The target is the ArdC-like ssDNA-binding domain-containing protein from Aliarcobacter butzleri.

Target sequence: MANVVELYLEAVEETVKGISVKGVNKPINGESSREYKGLNSLILFNAIAQNKFDSNKFYSQASLNSEESAYEIKSGEKGIMLFSSKLVETGEVRTKKNSTETYRVQERKLSYYYVFNENQIQLRKGNVA

Starting binder, a 76-residue minibinder: SEEEEKEIIKLFEDFSYDELEKLISEIKNKDLKEFLKELLDIFKEISESLTPKQKKRLAKALATTFKKVIKIDKNQ

Co-folded model of the target and the binder:
């Protein structure tokens, strides 16, 4: 399996091949209404153009898989890979130079997750076993 | 041009952010300018986590994109 950095670099290379800046509303998180930024915005902008989606709203797979979700992913639909960069505690504790004060070590971790366009999901009609 | 692209690759590899910001500031189209700003921010955030080979790969992709966007902006 390719590591997350390689997937990130592949996404950059693919995204720049298909740049269109015309007339499409910026992608947003459909739950928070926040705009996606950076590479994620570009990935989703291209996804809208390529798939001819008529919505700029996207929902995470994790949110959609929650039992609390009113929506479900339509059969056969594929998620769109996005990236997250977060400072994560390593579990290591160090002492500050020339001090007795300690701090928790952090490092930047790159990870990925999947989202779906509003056109790729549908309302749940109730539980169907 | 290949010379322009190679120059931009070097700017990324050398962390010449002031020069890259200057290139971005010269873009007239607001959406294209914002797009390039986001690409530069991506490089700033992730480049320290990359090997030299990965950094060069990223710089090349971004430089190619900068060149394309600059040409598009001039033709509009």
């Amino acid at each position: 399996m390719a590591n997350v950095v390689e997937l990130y670099l592949e996404a950059v290379e693919e995204t720049v091949k298909g740049i269109s800046v015309k007339g499409v509303n910026k992608p947003i998180n459909g739950e928070s209404s926040r705009e996606y930024k950076g590479l994620n915005s570009l990935i989703l902008f291209n996804a809208i153009a390529q798939n001819k989606f008529d919505s700029n709203k996207f929902y995470s797979q994790a949110s959609l898989n929650s039992e609390e979700s009113a929506y479900e992913i339509k059969s056969g639909e594929k998620g769109i890979m996005l990236f997250s960069s977060k400072l994560v505690e390593t579990g290591e504790v160090r002492t500050k130079k020339n001090s007795t004060e300690t701090y928790r070590v952090q490092e930047r971790k790159l990870s990925y997750y999947y989202v779906f366009n509003e056109n790729q999901i549908q309302l749940r009609k109730g539980n169907v076993a | 041009s290949e010379e322009e692209e190679k120059e931009i690759i070097k700017l990324f590899e050398d962390f010449s952010y002031d020069e890259l910001e200057k290139l971005i500031s010269e873009i007239k189209n607001k959406d294209l300018k914002e797009f390039l700003k986001e690409l530069l921010d991506i490089f700033k955030e992730i480049s320290e986590s990359l090997t030299p080979k990965q950094k060069k790969r990223l710089a090349k992709a971004l430089a190619t994109t900068f060149k394309k966007v600059i040409k598009i902006d001039k033709n509009q």

Everything that follows, structures and outcomes alike, is computed: a structure prediction model's view of the interface, not an assay, decides whether a variant counts as better or worse.

The first variant carries two swaps, E34K on the binder's helix 3 and Q54W on its helix 4. The E34K/Q54W variant, set against the parent, is predicted to be a weaker binder of the target. In the parent, binder E34 forms a salt bridge with target K26, while binder Q54 hydrogen-bonds to target E6 and packs against target L9. K34 has no steady contact, plausibly because two positive charges repel. W54 still packs on E6 and L9 but loses the hydrogen bond, and binder R57 nearby gives up its salt bridge with E6. The two swaps can't be separated, and the parent stays as it was.

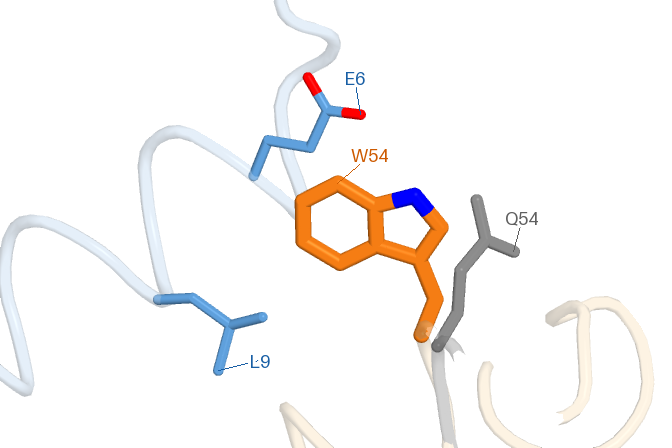
Close-up of Q54W, with the old side chain in gray, the new one in orange and target residues E6 and L9 in blue. Dashes in these pictures mark polar contacts in a single prediction; a bond that most other predictions lack is treated as absent in the text.

Next comes F35L, in the middle of the binder's helix 3. For the F35L variant, predicted binding to the target deteriorates. The parent's F35 packs against target I19 and L42, two greasy residues. L35 keeps no steady contact with either. Leucine is also hydrophobic, so the likely problem is its smaller size and missing ring, not its polarity. The parent keeps F35.

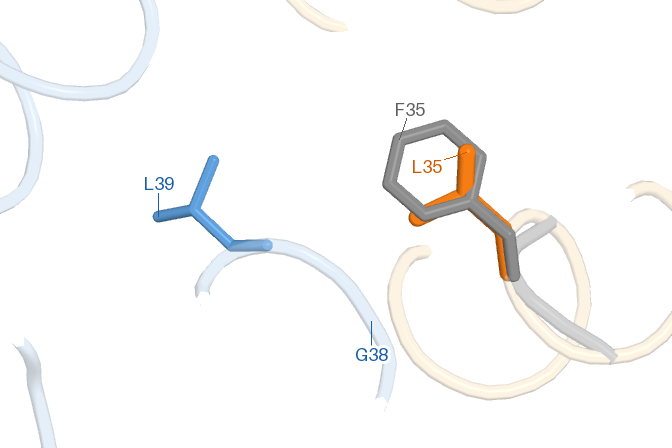
Close-up of F35L, with target residues G38 and L39.

L50I falls in a binder loop, between helices 3 and 4. For the L50I variant, we'd expect binding to be on par with the parent's. L50 only grazes target V5, whereas I50 packs against it properly. The two side chains are isomers, equally greasy and nearly equal in bulk, which probably explains why so little changes. The swap isn't carried forward.

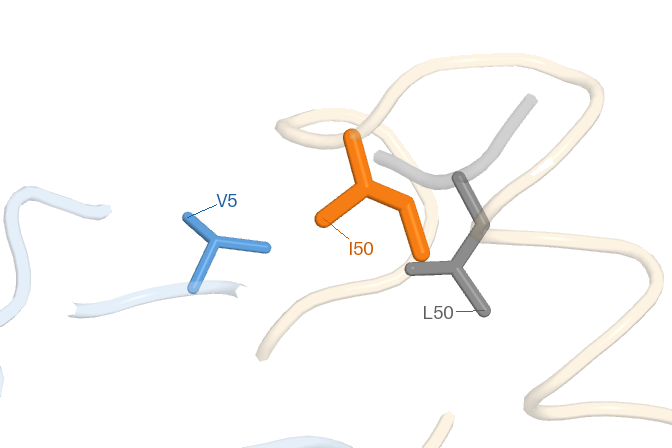
Close-up of L50I, with target residue V5.

The next variant puts in two tryptophans: F35W on helix 3 and L58W on helix 4. Should F35W/L58W be adopted, the target will be held about equally tightly, by the model's estimate. W35 leaves I19 but keeps L42, packs on target G38 and hydrogen-bonds to that residue's backbone. L58 packs on target L9 and V12; W58 keeps L9, drops V12 and picks up V5 and Y8. The binder also shifts in its pose, gaining a salt bridge from its D41 to target R108 and losing the one from its R57 to E6. Gains and losses may roughly cancel, though the pair hides what each swap does alone. The parent is unchanged.

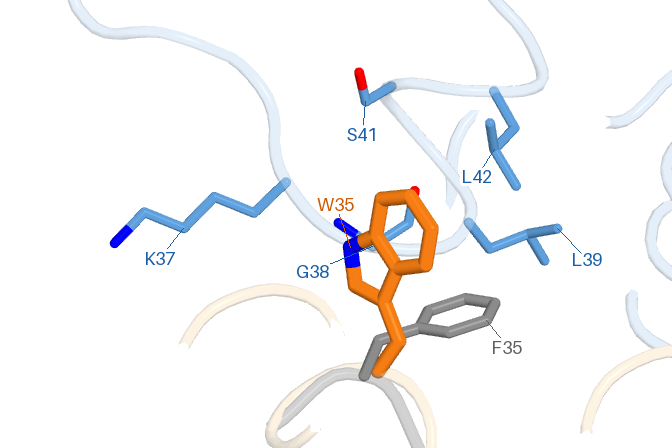
Close-up of F35W, with target residues K37, G38, L39, S41 and L42.

L39I is also on the binder's helix 3. The L39I variant, set against the parent, is predicted to be an equivalent binder of the target. L39 has no steady contact with the target, and I39 merely brushes target Y8 and V12. Elsewhere, binder R57 stops packing on target L9. Exchanging one greasy isomer for another at a spot that contributes little directly would be expected to matter little. L39 stays in the parent.

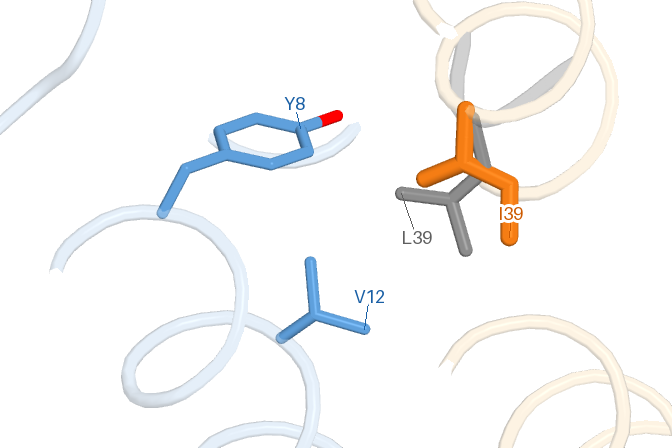
Close-up of L39I, with target residues Y8 and V12.

D31S sits near the start of helix 3. For the D31S variant, predicted binding to the target persists essentially unchanged. D31 lightly touches target V21; S31 lightly touches target K26 instead. Serine gives up the negative charge, but in this parent D31 makes no salt bridge, so there is probably little to lose. D31 remains.

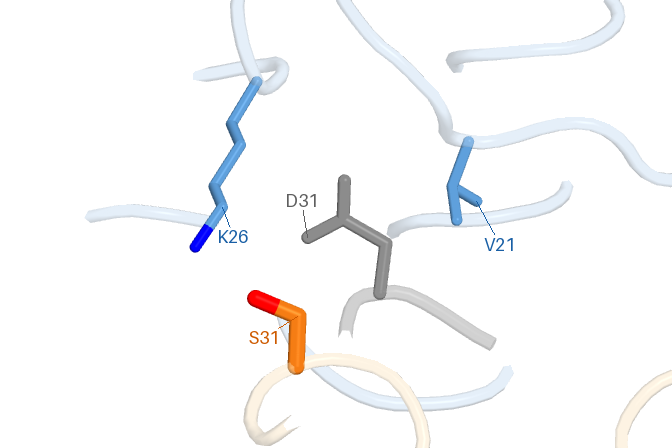
Close-up of D31S, with target residues V21 and K26.

E45L is further along the same helix. For the E45L variant, we'd expect binding to be weaker than the parent's. E45 does several jobs at once: it hydrogen-bonds to target S85, and it both packs against target R108 and forms a salt bridge with it. L45 keeps only the packing. An uncharged, nonpolar side chain can't pair with arginine's positive charge, and that loss is the likely reason. The parent holds on to E45.

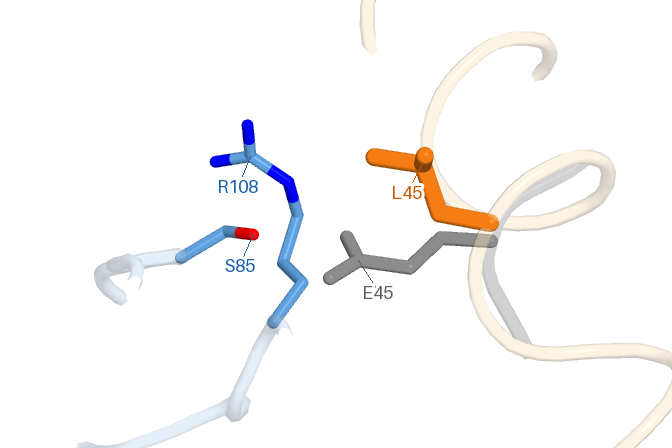
Close-up of E45L, with target residues S85 and R108.

Now two helix 3 positions change together: E38V and I42Y. Should E38V/I42Y be adopted, the target will be held far more weakly, according to the prediction. In the parent, E38 packs on target K37 and G38 and hydrogen-bonds to G38's backbone, while I42 packs on target Y8 and G38. For the variant, the model can't place either new side chain reliably, so there are no new contacts to read. Tyrosine's extra bulk at 42 may be hard to fit, but that is a guess, and the pair leaves it untested. The parent is retained.

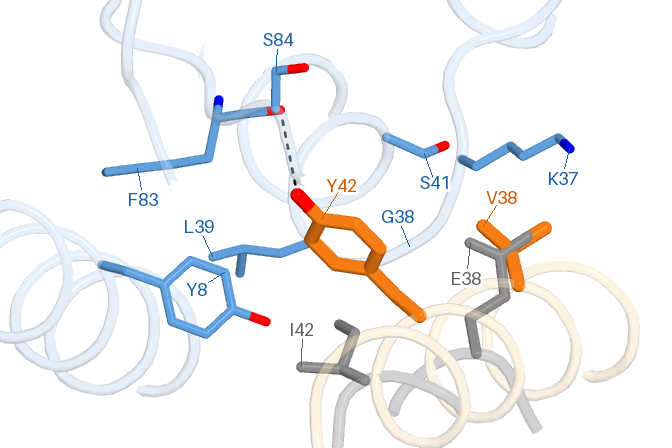
Close-up of I42Y and E38V, with target residues Y8, K37, G38, L39, S41, F83 and S84.

The next variant combines F35T on helix 3 with R57H on helix 4. The F35T/R57H variant, set against the parent, is predicted to be a weaker binder of the target. T35 still packs on target L42 but no longer on I19. The parent's R57 forms salt bridges with target E6 and E13 and packs on L9 and E13; H57 has only a faint touch on L9. The pose shifts too. Threonine is smaller and more polar than phenylalanine, and histidine gives up the salt bridges, so either swap could be responsible. Neither is kept.

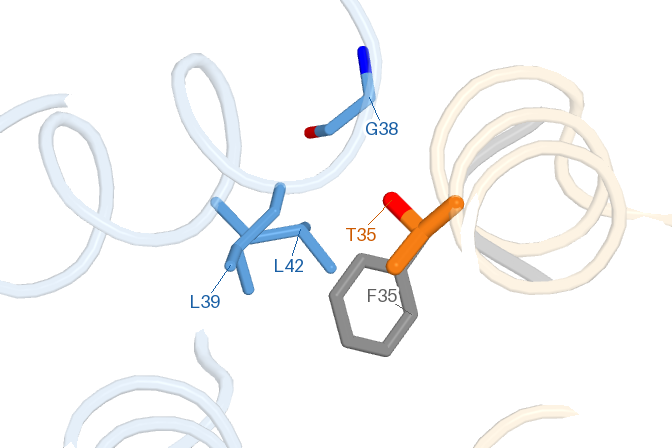
Close-up of F35T, with target residues G38, L39 and L42.

E38F and R57Y place an aromatic on each of the binder's two contact helices. For the E38F/R57Y variant, predicted binding to the target deteriorates badly. At stake are E38's contacts with target K37 and G38, and R57's salt bridges with target E6 and E13. Again the model gives no dependable placement for the new side chains, so what replaces those contacts is unknown. Tyrosine can't supply arginine's positive charge, which probably hurts beside two glutamates, but the share due to each swap stays open. The parent goes on unaltered.

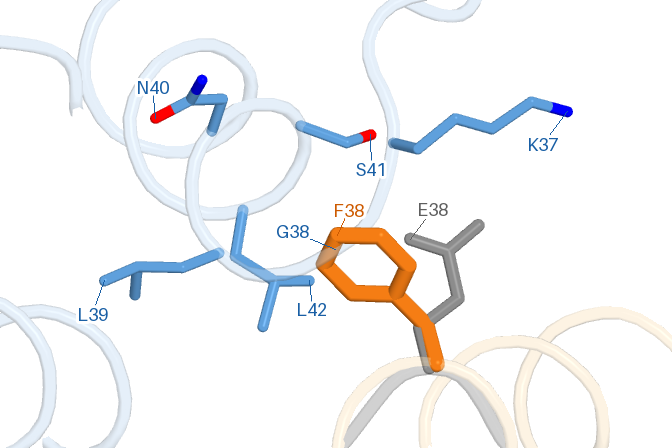
Close-up of E38F, with target residues K37, G38, L39, N40, S41 and L42.

Here D14N, on the binder's helix 1, is paired with I42T on helix 3. For the D14N/I42T variant, we'd expect binding to be about on par with the parent's. Position 14 has no steady contact with the target before or after. T42 keeps I42's packing on target Y8 but loses the packing on G38. Threonine is smaller than isoleucine yet still offers a methyl group, perhaps enough to hold the contact with Y8. Neither swap enters the parent.

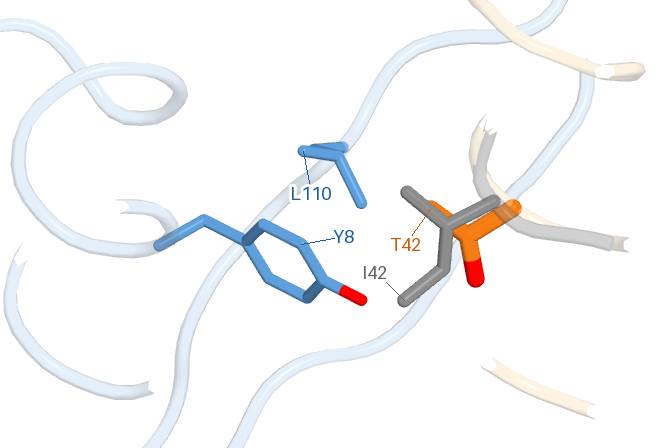
Close-up of I42T, with target residues Y8 and L110.

I42A trims the same helix 3 position further. Should I42A be adopted, the target will be held about equally tightly, the model suggests. I42's packing on target Y8 and G38 shrinks to a light touch on Y8 and L39, as expected for so small a side chain. At the same time, the backbone of binder E45 gains a hydrogen bond to target R108, which may offset part of the loss. The parent keeps I42.

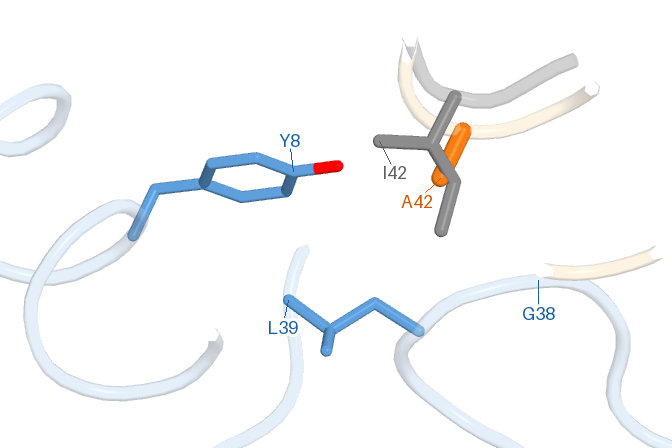
Close-up of I42A, with target residues Y8, G38 and L39.

T65K is near the end of the binder's helix 4. The T65K variant, set against the parent, is predicted to be a far stronger binder of the target. T65 packs on target V16. K65 keeps that packing, and its side chain adds a hydrogen bond to V16's backbone. Elsewhere, E45's backbone now hydrogen-bonds to target R108 and binder I46 packs on target Y8, while E38 no longer packs on G38. Lysine's longer, amine-tipped side chain plausibly accounts for the new bond, though the contacts alone don't explain so large a gain. T65K is carried forward, and the parent now contains K65.

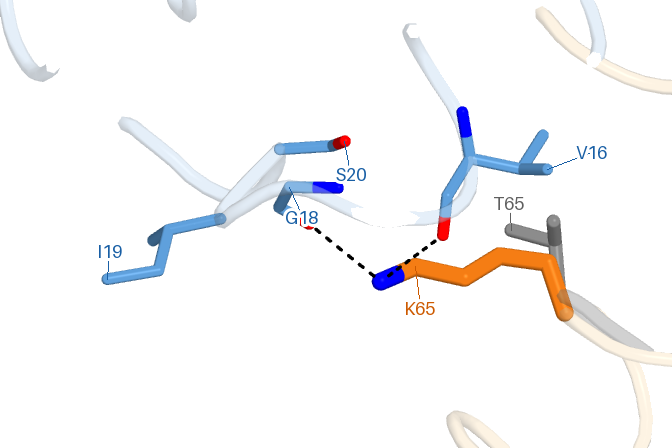
Close-up of T65K, with target residues V16, G18, I19 and S20.

On this new parent, D31Y and E45D change two helix 3 positions. For the D31Y/E45D variant, binding to the target probably deteriorates. D31's light touch on target V21 disappears with Y31. D45 keeps the packing and salt bridge with target R108, but the hydrogen bond to S85 and the backbone one to R108 are both gone. K65 also loses its bond to V16's backbone. Aspartate is one carbon shorter than glutamate, which may cost it the reach to S85, but D31Y could share the blame. The parent, with K65, stands.

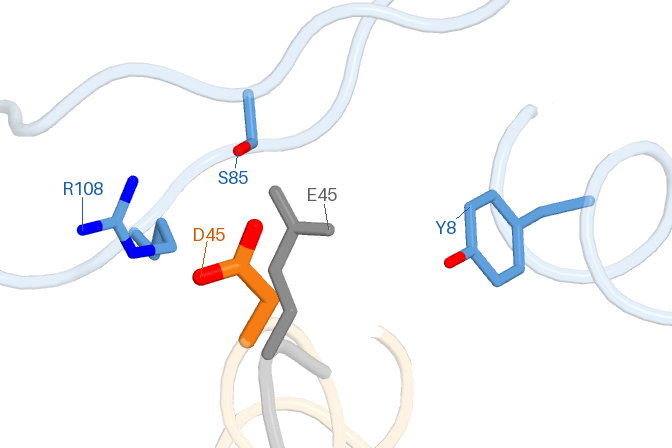
Close-up of E45D, with target residues Y8, S85 and R108.

L50E returns to the loop between helices 3 and 4. For the L50E variant, we'd expect binding to be weaker than the parent's. L50 lightly touches target V5 and L9; E50 has no steady contact, and the predicted pose is a different one. A charged side chain is a poor match for two greasy residues, which is the probable reason. L50 is kept.

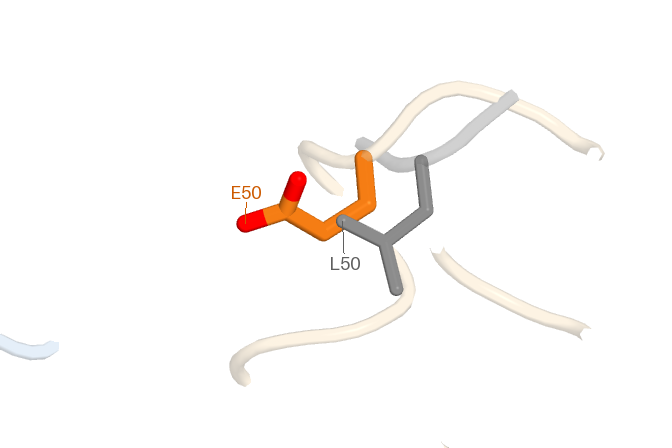
Close-up of L50E, with no target residue close enough to be drawn.

The next variant joins E38A on helix 3 with A61V on helix 4. Should E38A/A61V be adopted, the target will be held more tightly, by prediction. In the current parent, E38 packs on target L42; A38 packs on both G38 and L42. A61 only grazes target V12, E13 and V16, while V61 packs on E13. Binder D31 gains packing on target K22 and a hydrogen bond to G23's backbone, and L32 packs on I19, though R57 loses its packing on L9 and E13. Small, nonpolar alanine may sit more easily against L42, but the pair can't divide the credit. Both swaps join K65 in the parent.

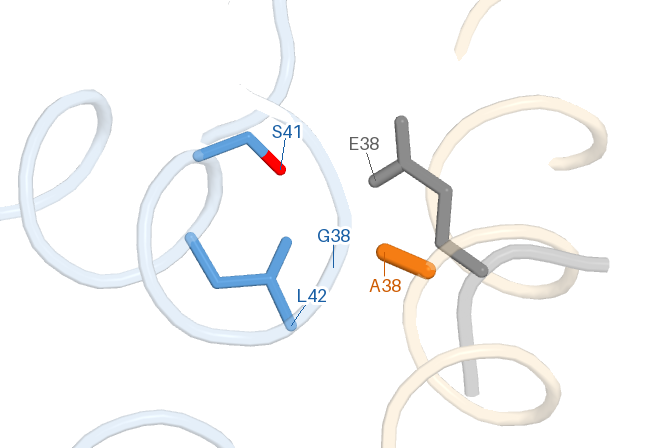
Close-up of E38A, with target residues G38, S41 and L42.

That last parent is the overall best. It differs from the starting binder by E38A, A61V and T65K, and is predicted to bind far more strongly.

Final binder sequence: SEEEEKEIIKLFEDFSYDELEKLISEIKNKDLKEFLKALLDIFKEISESLTPKQKKRLAKVLATKFKKVIKIDKNQ

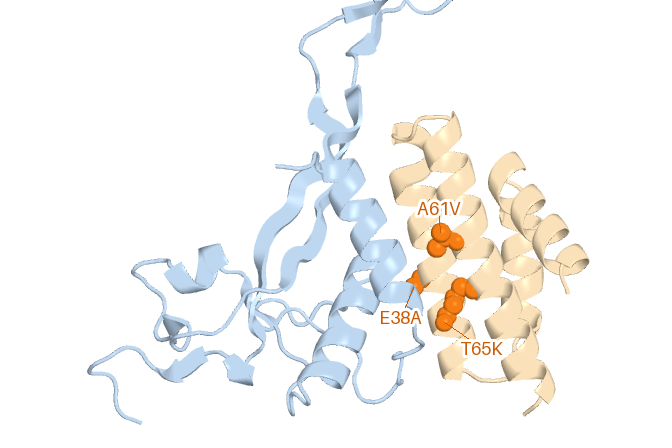
The whole final complex, with the target in pale blue, the binder in pale orange and the side chains that differ from the start as orange spheres.

What does this target want from a binder? The predictions favor two helices that carry the interface, helix 3 and helix 4, each with its own needs.

On helix 3, position 35 favors a large aromatic: leucine alone is worse, threonine is worse alongside R57H, and tryptophan holds level alongside L58W. Position 45 favors glutamate, whose charge and length suit target R108 and S85; leucine loses out by itself, and aspartate does so in company with D31Y. Position 42 tolerates smaller side chains, while tyrosine appears only in a pair that fares very badly. At 38, alanine belongs to a winning pair, and valine and phenylalanine to badly losing ones, so small looks safer there, without proof.

On helix 4, lysine at 65 is the clearest lesson, since it was tested alone and brings a large predicted gain beside target V16. Arginine at 57 is worth keeping for its salt bridges with target E6 and E13, although both of its replacements were tested with a partner. Valine at 61 comes with the same caution as alanine at 38. In the loop, position 50 favors a greasy residue such as leucine or isoleucine near target V5 and L9.

What to avoid, then, is a charge at 50, the loss of the charge at 45, and a shrunken side chain at 35.